# Fitting a nanobody to the loops of a GIY-YIG domain

How does a protein hold on to a surface made mostly of loops, where charged, polar and greasy side chains lie close together? Every polar group it covers must give up water, and every side chain it brings must find room. That is the problem posed by this site on a bacterial GIY-YIG domain-containing protein.

Target sequence: MEYYVYIIYNEVHDKYYIGQTYSLEKRITEHNLGLSKYTSKYIGGWKMIYSEKFQTREDAMKRERFLKKQKSKNFYRKLANQFMGN

Starting nanobody: QVQLVESGGGLVQPGGSLRLSCAASGFTFSSASMNWYRQVPGQGLEWVTSITKTGRTFYADSVKGRFTVSRDNPKSTVSLQMNSLKPEDTGVYYCMAYQKGGGPKRHWGQGTQVTVSS

Structure prediction before any mutation:
Amino acid sequence: MEYYVYIIYNEVHDKYYIGQTYSLEKRITEHNLGLSKYTSKYIGGWKMIYSEKFQTREDAMKRERFLKKQKSKNFYRKLANQFMGN
Amino acid sequence: QVQLVESGGGLVQPGGSLRLSCAASGFTFSSASMNWYRQVPGQGLEWVTSITKTGRTFYADSVKGRFTVSRDNPKSTVSLQMNSLKPEDTGVYYCMAYQKGGGPKRHWGQGTQVTVSS
Repeated sequence: MEYYVYIIYNEVHDKYYIGQTYSLEKRITEHNLGLSKYTSKYIGGWKMIYSEKFQTREDAMKRERFLKKQKSKNFYRKLANQFMGN
Repeated sequence: QVQLVESGGGLVQPGGSLRLSCAASGFTFSSASMNWYRQVPGQGLEWVTSITKTGRTFYADSVKGRFTVSRDNPKSTVSLQMNSLKPEDTGVYYCMAYQKGGGPKRHWGQGTQVTVSS
């Protein structure tokens, strides 16, 4: 089973959210429909700006915790820029 | 009680234009942020654009420069002008009103079909 760690960005509110999922498509849809507790308080579109695939849930959870600990818009923006292209 | 009714969808050739409208009733329109979403075949629901209660506008990267959202508070309507349409713009377009407060926060229309095909 494939595990993804991702970062989504909401341009309307200038907010980042880090999560883990087995399906990027299903998860982004849930966020945009307001079906996730944290992100449901924001309007506008959530965009997938970063994703990273893992073979084990344990490794994905470690990566997710690392990204969440950064708590830095500059860090997430820099990471996303490298991911979206050079 | 809350009602959002989309209109203006249809069949158009690539490069063409359409103007969608969303008529709202049953809530204080001027206090809501208005949003357009689309259901694209094979891709789930996609955010397209938002316009805040103060008139600030935001667009998905895929539509910037081609789509323009506007609102008319006296008429309780939000409009979406879609220019330079592409096949990938095909989908069902939904209007969504968002209010922060004590009542239900999101209200969805039933959608209007946009088909861009050569």

All structures and binding outcomes here come from a predictive model, and none is measured. Numbering runs sequentially along each chain rather than by an antibody scheme, and residues belong to the nanobody unless marked as the target's. Each mutant is built on the baseline, the best design so far.

## Across the three CDR loops

The starting design has no reliable pose, so S33 and N35 in CDR1 and F58 in CDR2 have no known partners. Do S33D, N35L and F58G together leave it binding better or worse?

Prediction: Better, and this becomes the baseline. L35 rests against target I43, G58 grazes target V12, and D33 makes no lasting contact. Leucine against isoleucine is a plausible hydrophobic foothold, though the credit cannot be divided among these edits.

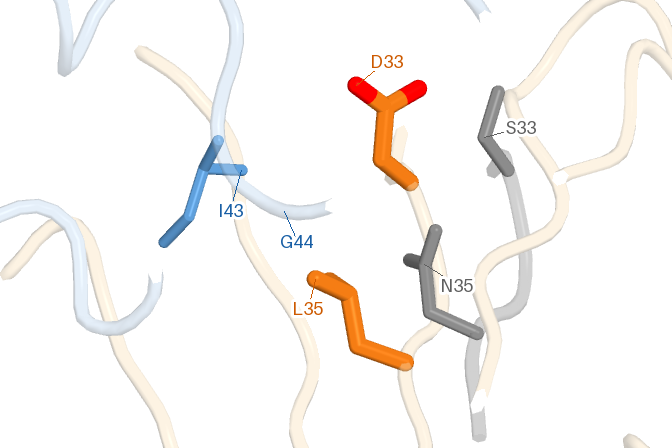
N35L and S33D near target I43 and G44, with old side chains in gray, new ones in orange and target residues in blue. Throughout, dashed lines are the polar contacts of just the one model drawn; a bond that most other predictions lack is treated as absent in the text.

R106 in CDR3 hydrogen-bonds to the backbone of target L33 and G34. Would R106Y strengthen the grip?

Prediction: No, it weakens the grip, and the pose becomes uncertain. Tyrosine probably cannot replace arginine's backbone bonds in the loop as it now stands.

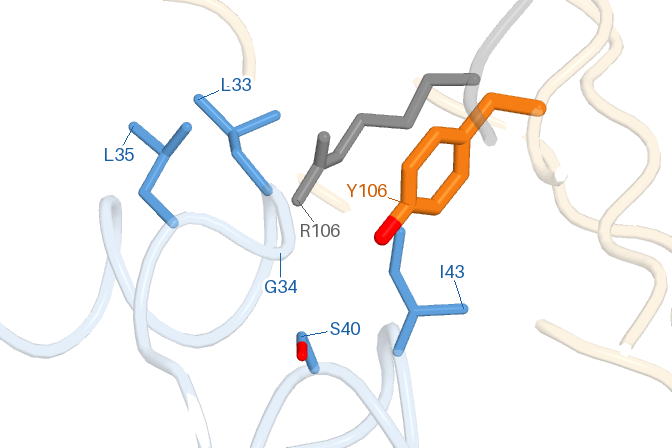
R106Y beside target L33, G34, S40 and I43.

R56 hydrogen-bonds to the backbone of target V12, and Y59 uses its own backbone to bond with target K47. Y98 bonds to the backbone of target S40 and leans on target I43. How does a mutant with R56Y, Y59N and Y98D stack up?

Prediction: Behind the baseline, with no dependable pose. Several attachment points change at once, so none can be singled out.

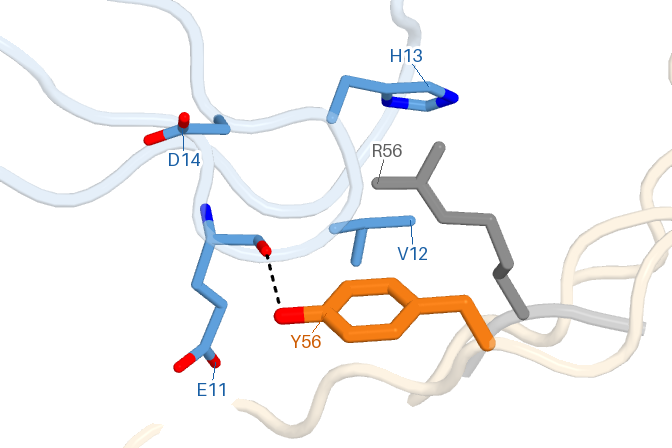
R56Y beside target E11, V12, H13 and D14.

R56 bonds to the backbone of target V12, T57 just brushes that valine, and R106 bonds to the backbone of target L33 and G34. Do R56Q, T57L and R106S leave the target bound more firmly?

Prediction: No, much less firmly, and no clear pose remains. Shortening both arginines may put their backbone partners out of reach, although T57L could also contribute.

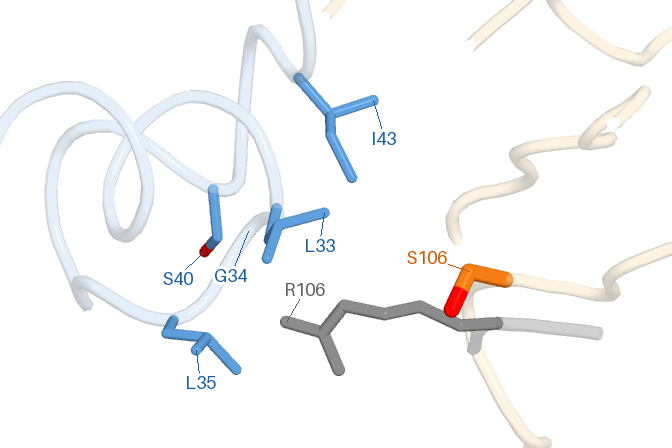
R106S beside target L33, G34, S40 and I43.

## Around target I43 and V12

Y98 in CDR3 lies against target I43 and bonds to the backbone of target S40. Does Y98N leave the nanobody binding better or worse than the baseline?

Prediction: Better, so N98 joins the baseline. It still touches target I43, while R106 exchanges its backbone bond to target L33 for one to target S40, and S50 settles against target V12. The smaller side chain seems to let its neighbors find a closer fit.

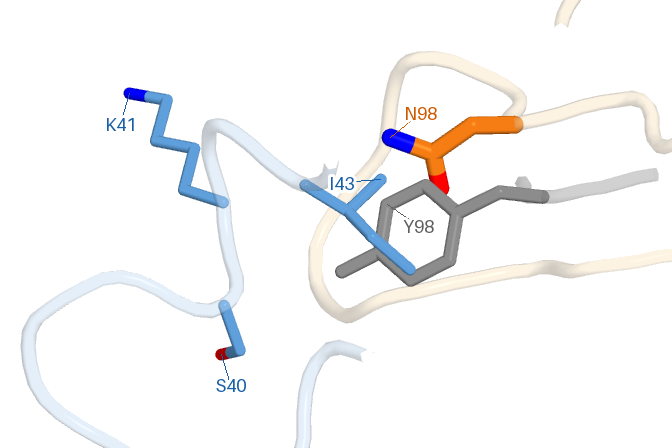
Y98N beside target S40, K41 and I43.

L35 in CDR1 presses on target I43. Would L35Y tighten the hold?

Prediction: No, it loosens it. Y35 touches the same isoleucine, so the contacts alone do not explain the loss. A broad ring with a polar tip may fit here less well than leucine.

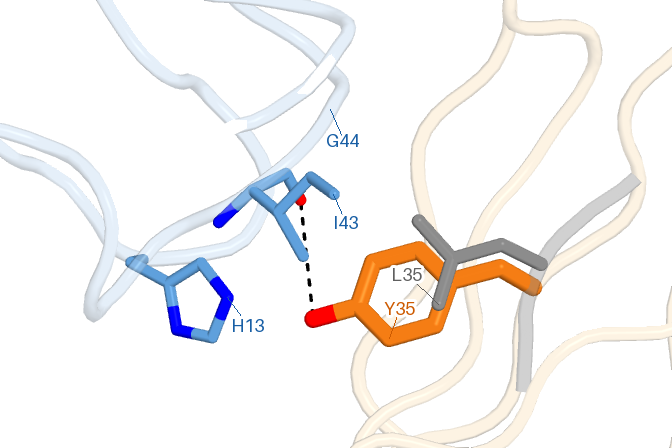
L35Y beside target H13, I43 and G44.

R56 in CDR2 now hydrogen-bonds to the backbone of target E11 and V12. How does R56E compare with the baseline?

Prediction: Behind it. E56 only skims target V12, and the backbone bonds are gone. Glutamate cannot donate hydrogen bonds to carbonyls as arginine can, and its charge probably sits poorly near target E11 and D14.

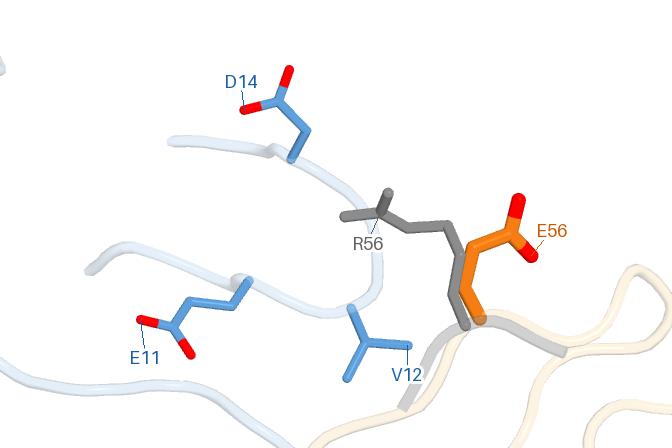
R56E beside target E11, V12 and D14.

S50 in CDR2 sits against target V12. Is the target held more firmly with S50K?

Prediction: No, far less firmly, and the model cannot place the nanobody with confidence. A long, charged lysine probably has neither room nor a partner where serine meets the valine.

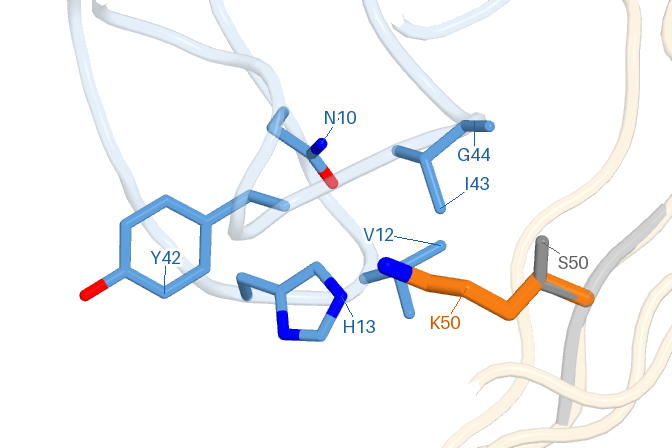
S50K, laid onto the baseline's pose, near target V12, H13 and I43.

L35 contacts target I43, and R56 bonds to the backbone of target E11 and V12. With both L35Y and R56L, does the nanobody hold its target better or worse than the baseline does?

Prediction: Much worse, with no settled pose. L35Y alone costs less, which suggests that R56L adds to the damage, as leucine's side chain cannot make hydrogen bonds.

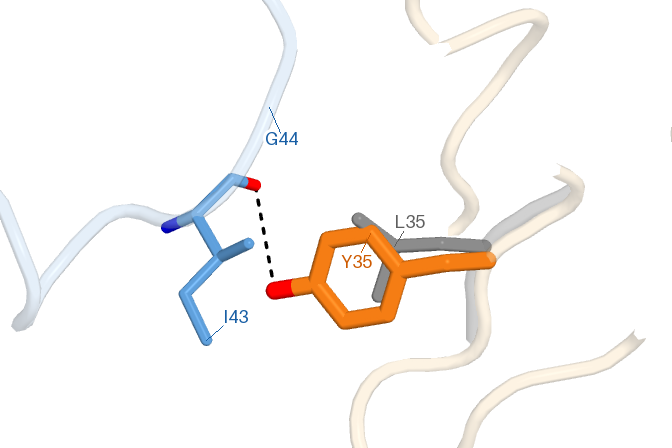
L35Y beside target I43 and G44.

## The CDR2 and CDR3 sides of the interface

Y59 in CDR2 bonds through its backbone to target K47. Would Y59D strengthen the grip?

Prediction: No, it weakens it. The backbone bond survives, leaving no obvious cause in the contacts. Losing the ring or adding an acid near target E11 might be responsible.

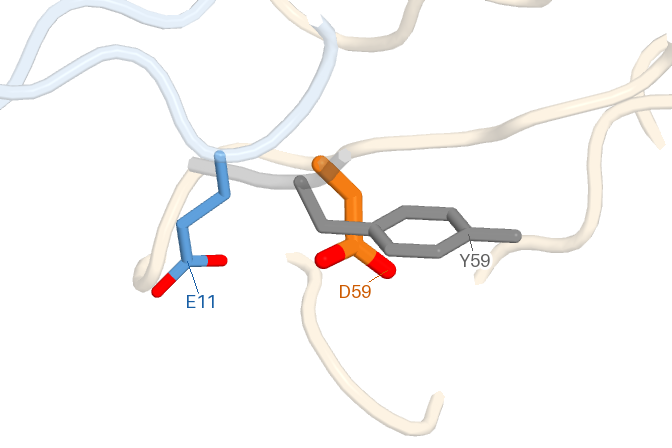
Y59D near target E11.

R106, now in a loop carrying N98, bonds to the backbone of target G34 and S40 and touches target I43. How does R106Y stack up against this baseline?

Prediction: Ahead of it, and Y106 is carried forward. The tyrosine lies against target G34, S40 and I43 and keeps a bond to the backbone of target S40. N98 gains a bond to the backbone of target K41, and P104 meets target S40. The same edit loses when position 98 is tyrosine, and Y98N is the only difference between the two baselines, so the smaller neighbor probably makes room for this ring.

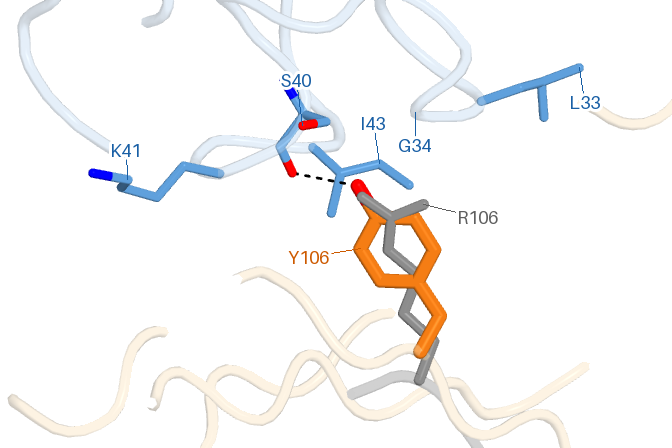
R106Y beside target G34, S40, K41 and I43.

In CDR2, I51 has no lasting target contact and T52 just brushes target V12 and H13. Do I51F and T52S leave the target bound more firmly?

Prediction: Yes, more firmly, and both enter the baseline. Their own contacts are unchanged, but framework Y37 now meets target I43 and R56 rests on target V12. The benefit looks indirect, perhaps a shift in how CDR2 sits, and cannot be assigned to either edit.

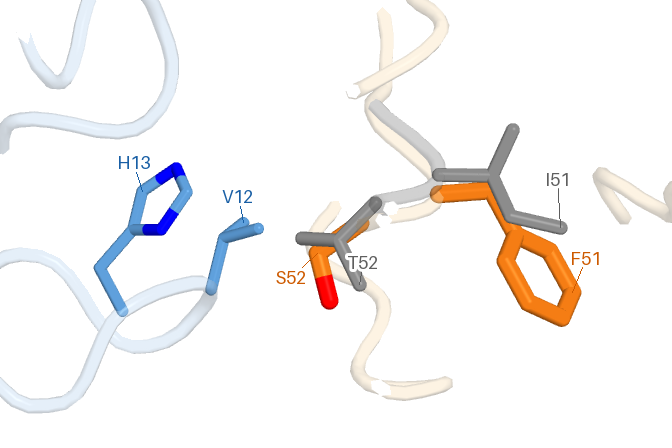
T52S and I51F near target V12 and H13.

L35 rests on target I43, and the backbone of Y59 bonds to target K47. Does a mutant with L35D and Y59R bind better or worse than the baseline?

Prediction: Far worse, and the pose is no longer trustworthy. Burying an acid against isoleucine is a likely cost, though Y59R may share the blame.

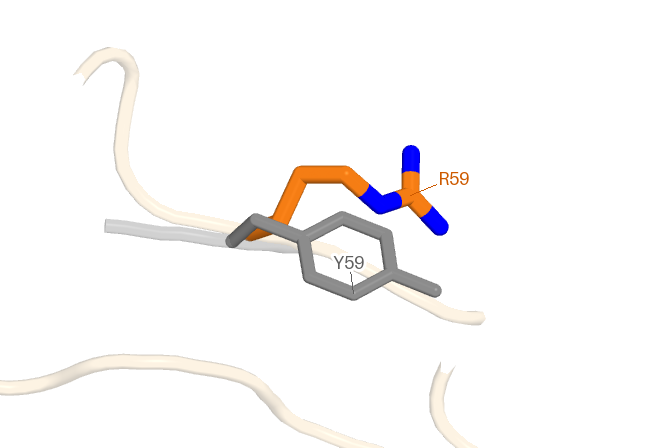
Y59R, with no target residue close enough to be drawn.

N98 bonds to the backbone of target K41 and touches target I43. Would N98Y, restoring the original residue, improve the hold?

Prediction: No, it weakens it greatly. Y98 lies against target K41 and I43 without the hydrogen bond. Framework W47 gains a contact with target N32, but Y37 leaves target I43 and P104 leaves target S40 and K41. Both designs with tyrosines at 98 and 106 fare poorly, which suggests that the rings compete for space.

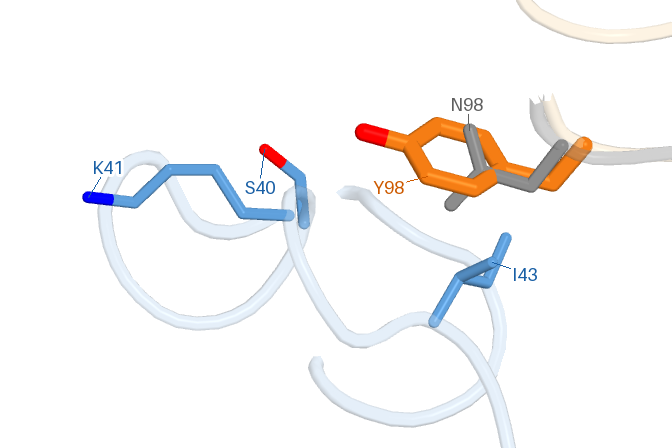
N98Y beside target S40, K41 and I43.

## The core and its rim

D33 grazes target H13, S52 grazes target V12 and H13, and K100 in CDR3 lies along target K41. How does a mutant with D33K, S52Y and K100R compare?

Prediction: Far behind the baseline, without a credible pose. The ring at 52 may crowd the target loop, or the charge reversal at 33 may be unfavorable, but the causes cannot be separated.

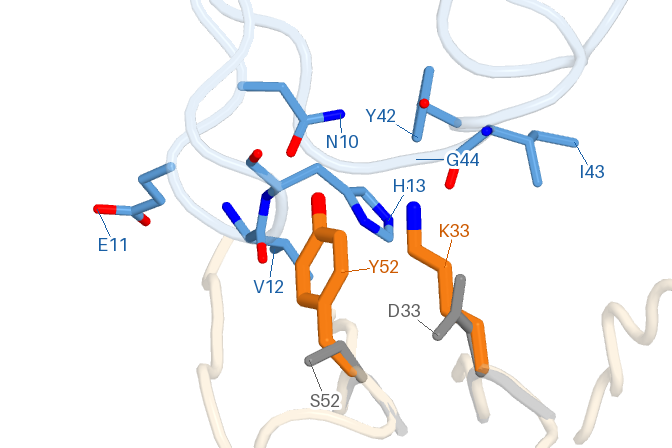
S52Y and D33K, laid onto the baseline's pose, near target V12, H13 and I43.

In CDR3, K100 touches target K41 and P104 touches target S40 and K41. Y106 covers target G34 and I43 and bonds to the backbone of target S40. Is the target held more firmly with K100M, P104G and Y106R?

Prediction: No, less firmly. M100 keeps its contact and R106 bonds to the backbone of target G34 and S40, but G104 loses steady contact. Giving up proline's packing and stiffness may hurt, and the earlier comparison beside N98 already favors tyrosine at 106.

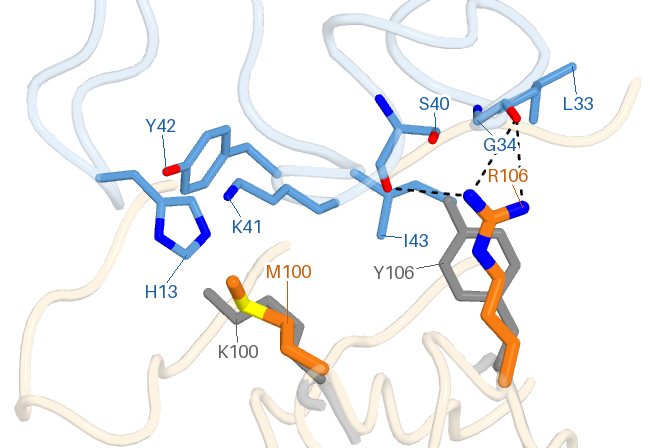
Y106R and K100M near target G34, S40, K41 and I43.

T57 lightly touches target E11 and V12, and M96 in CDR3 presses on target I43. Do T57S and M96F leave the nanobody binding its target better or worse than the baseline?

Prediction: Neither; binding looks about equal, and the baseline stays. Both positions keep their partners, and K100 gains a bond to the backbone of target K41. Phenylalanine seems able to supply much the same greasy surface as methionine.

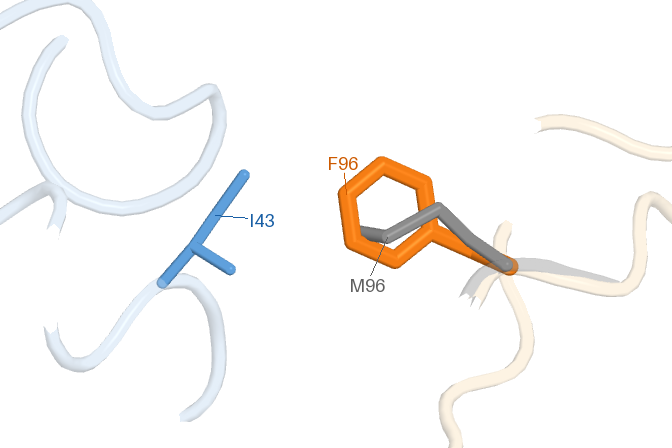
M96F beside target I43.

S50 sits against target V12, G58 skims target E11 and V12, and P104 rests on target S40 and K41. Would S50N, G58R and P104D strengthen the grip?

Prediction: No, they weaken it sharply, and no reliable pose emerges. Larger residues at 50 and 58 may crowd the valine, while aspartate gives up proline's ring, but none is tested alone.

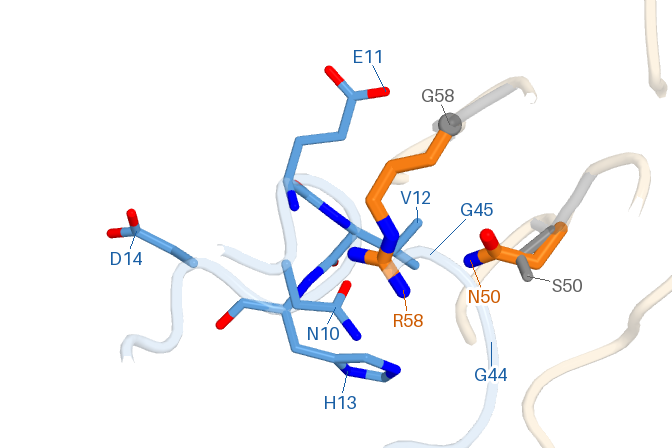
G58R and S50N, laid onto the baseline's pose, near target E11, V12 and H13.

## What this target asks of a binder

The best design carries S33D, N35L, I51F, T52S, F58G, Y98N and R106Y. It has a confident modelled interface and is predicted to bind far better than the start.

Final sequence: QVQLVESGGGLVQPGGSLRLSCAASGFTFSSADMLWYRQVPGQGLEWVTSFSKTGRTGYADSVKGRFTVSRDNPKSTVSLQMNSLKPEDTGVYYCMANQKGGGPKYHWGQGTQVTVSS

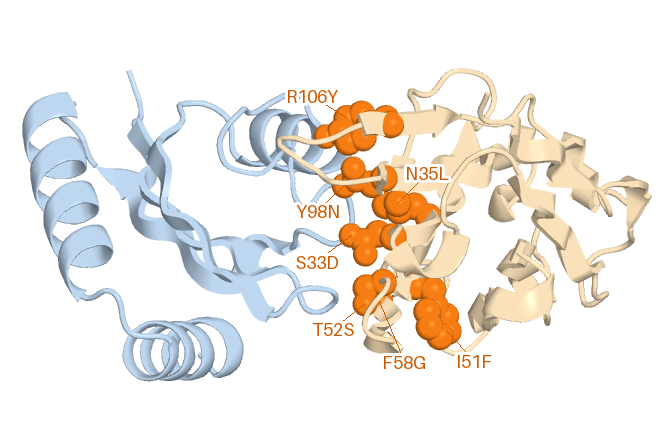
The final complex, with the target in pale blue, the nanobody in pale orange and side chains that differ from the start as orange spheres.

The predictions favor a largely hydrophobic collar around target I43, formed by L35, Y37, M96, N98 and Y106. Leucine suits position 35 better than tyrosine, while 96 appears to accept methionine or phenylalanine. They also favor a small polar residue at 98 paired with tyrosine at 106, bonding to the backbone of target K41 and S40 respectively, with K100 and P104 resting on the same loop.

At target E11 and V12, the preference is for arginine at 56 to reach the backbone and a small residue at 50 against the valine. Tyrosine at 59 does better than aspartate, although its bond to target K47 comes from the backbone.

The unedited framework completes the modelled interface. Y37 bonds to the backbone of target N32 and joins L45 on target L33, and W47 covers target G44 and G45. D61 forms a salt bridge with target K47, which also has the like charge of K64 nearby.

The predictions argue against tyrosines at both 98 and 106, lysine at 50, an acid at 56 or 59 and, less certainly, an acid at 35. They also favor judging each side chain alongside its neighbors, since the same tyrosine at 106 hurts or helps depending on what occupies 98.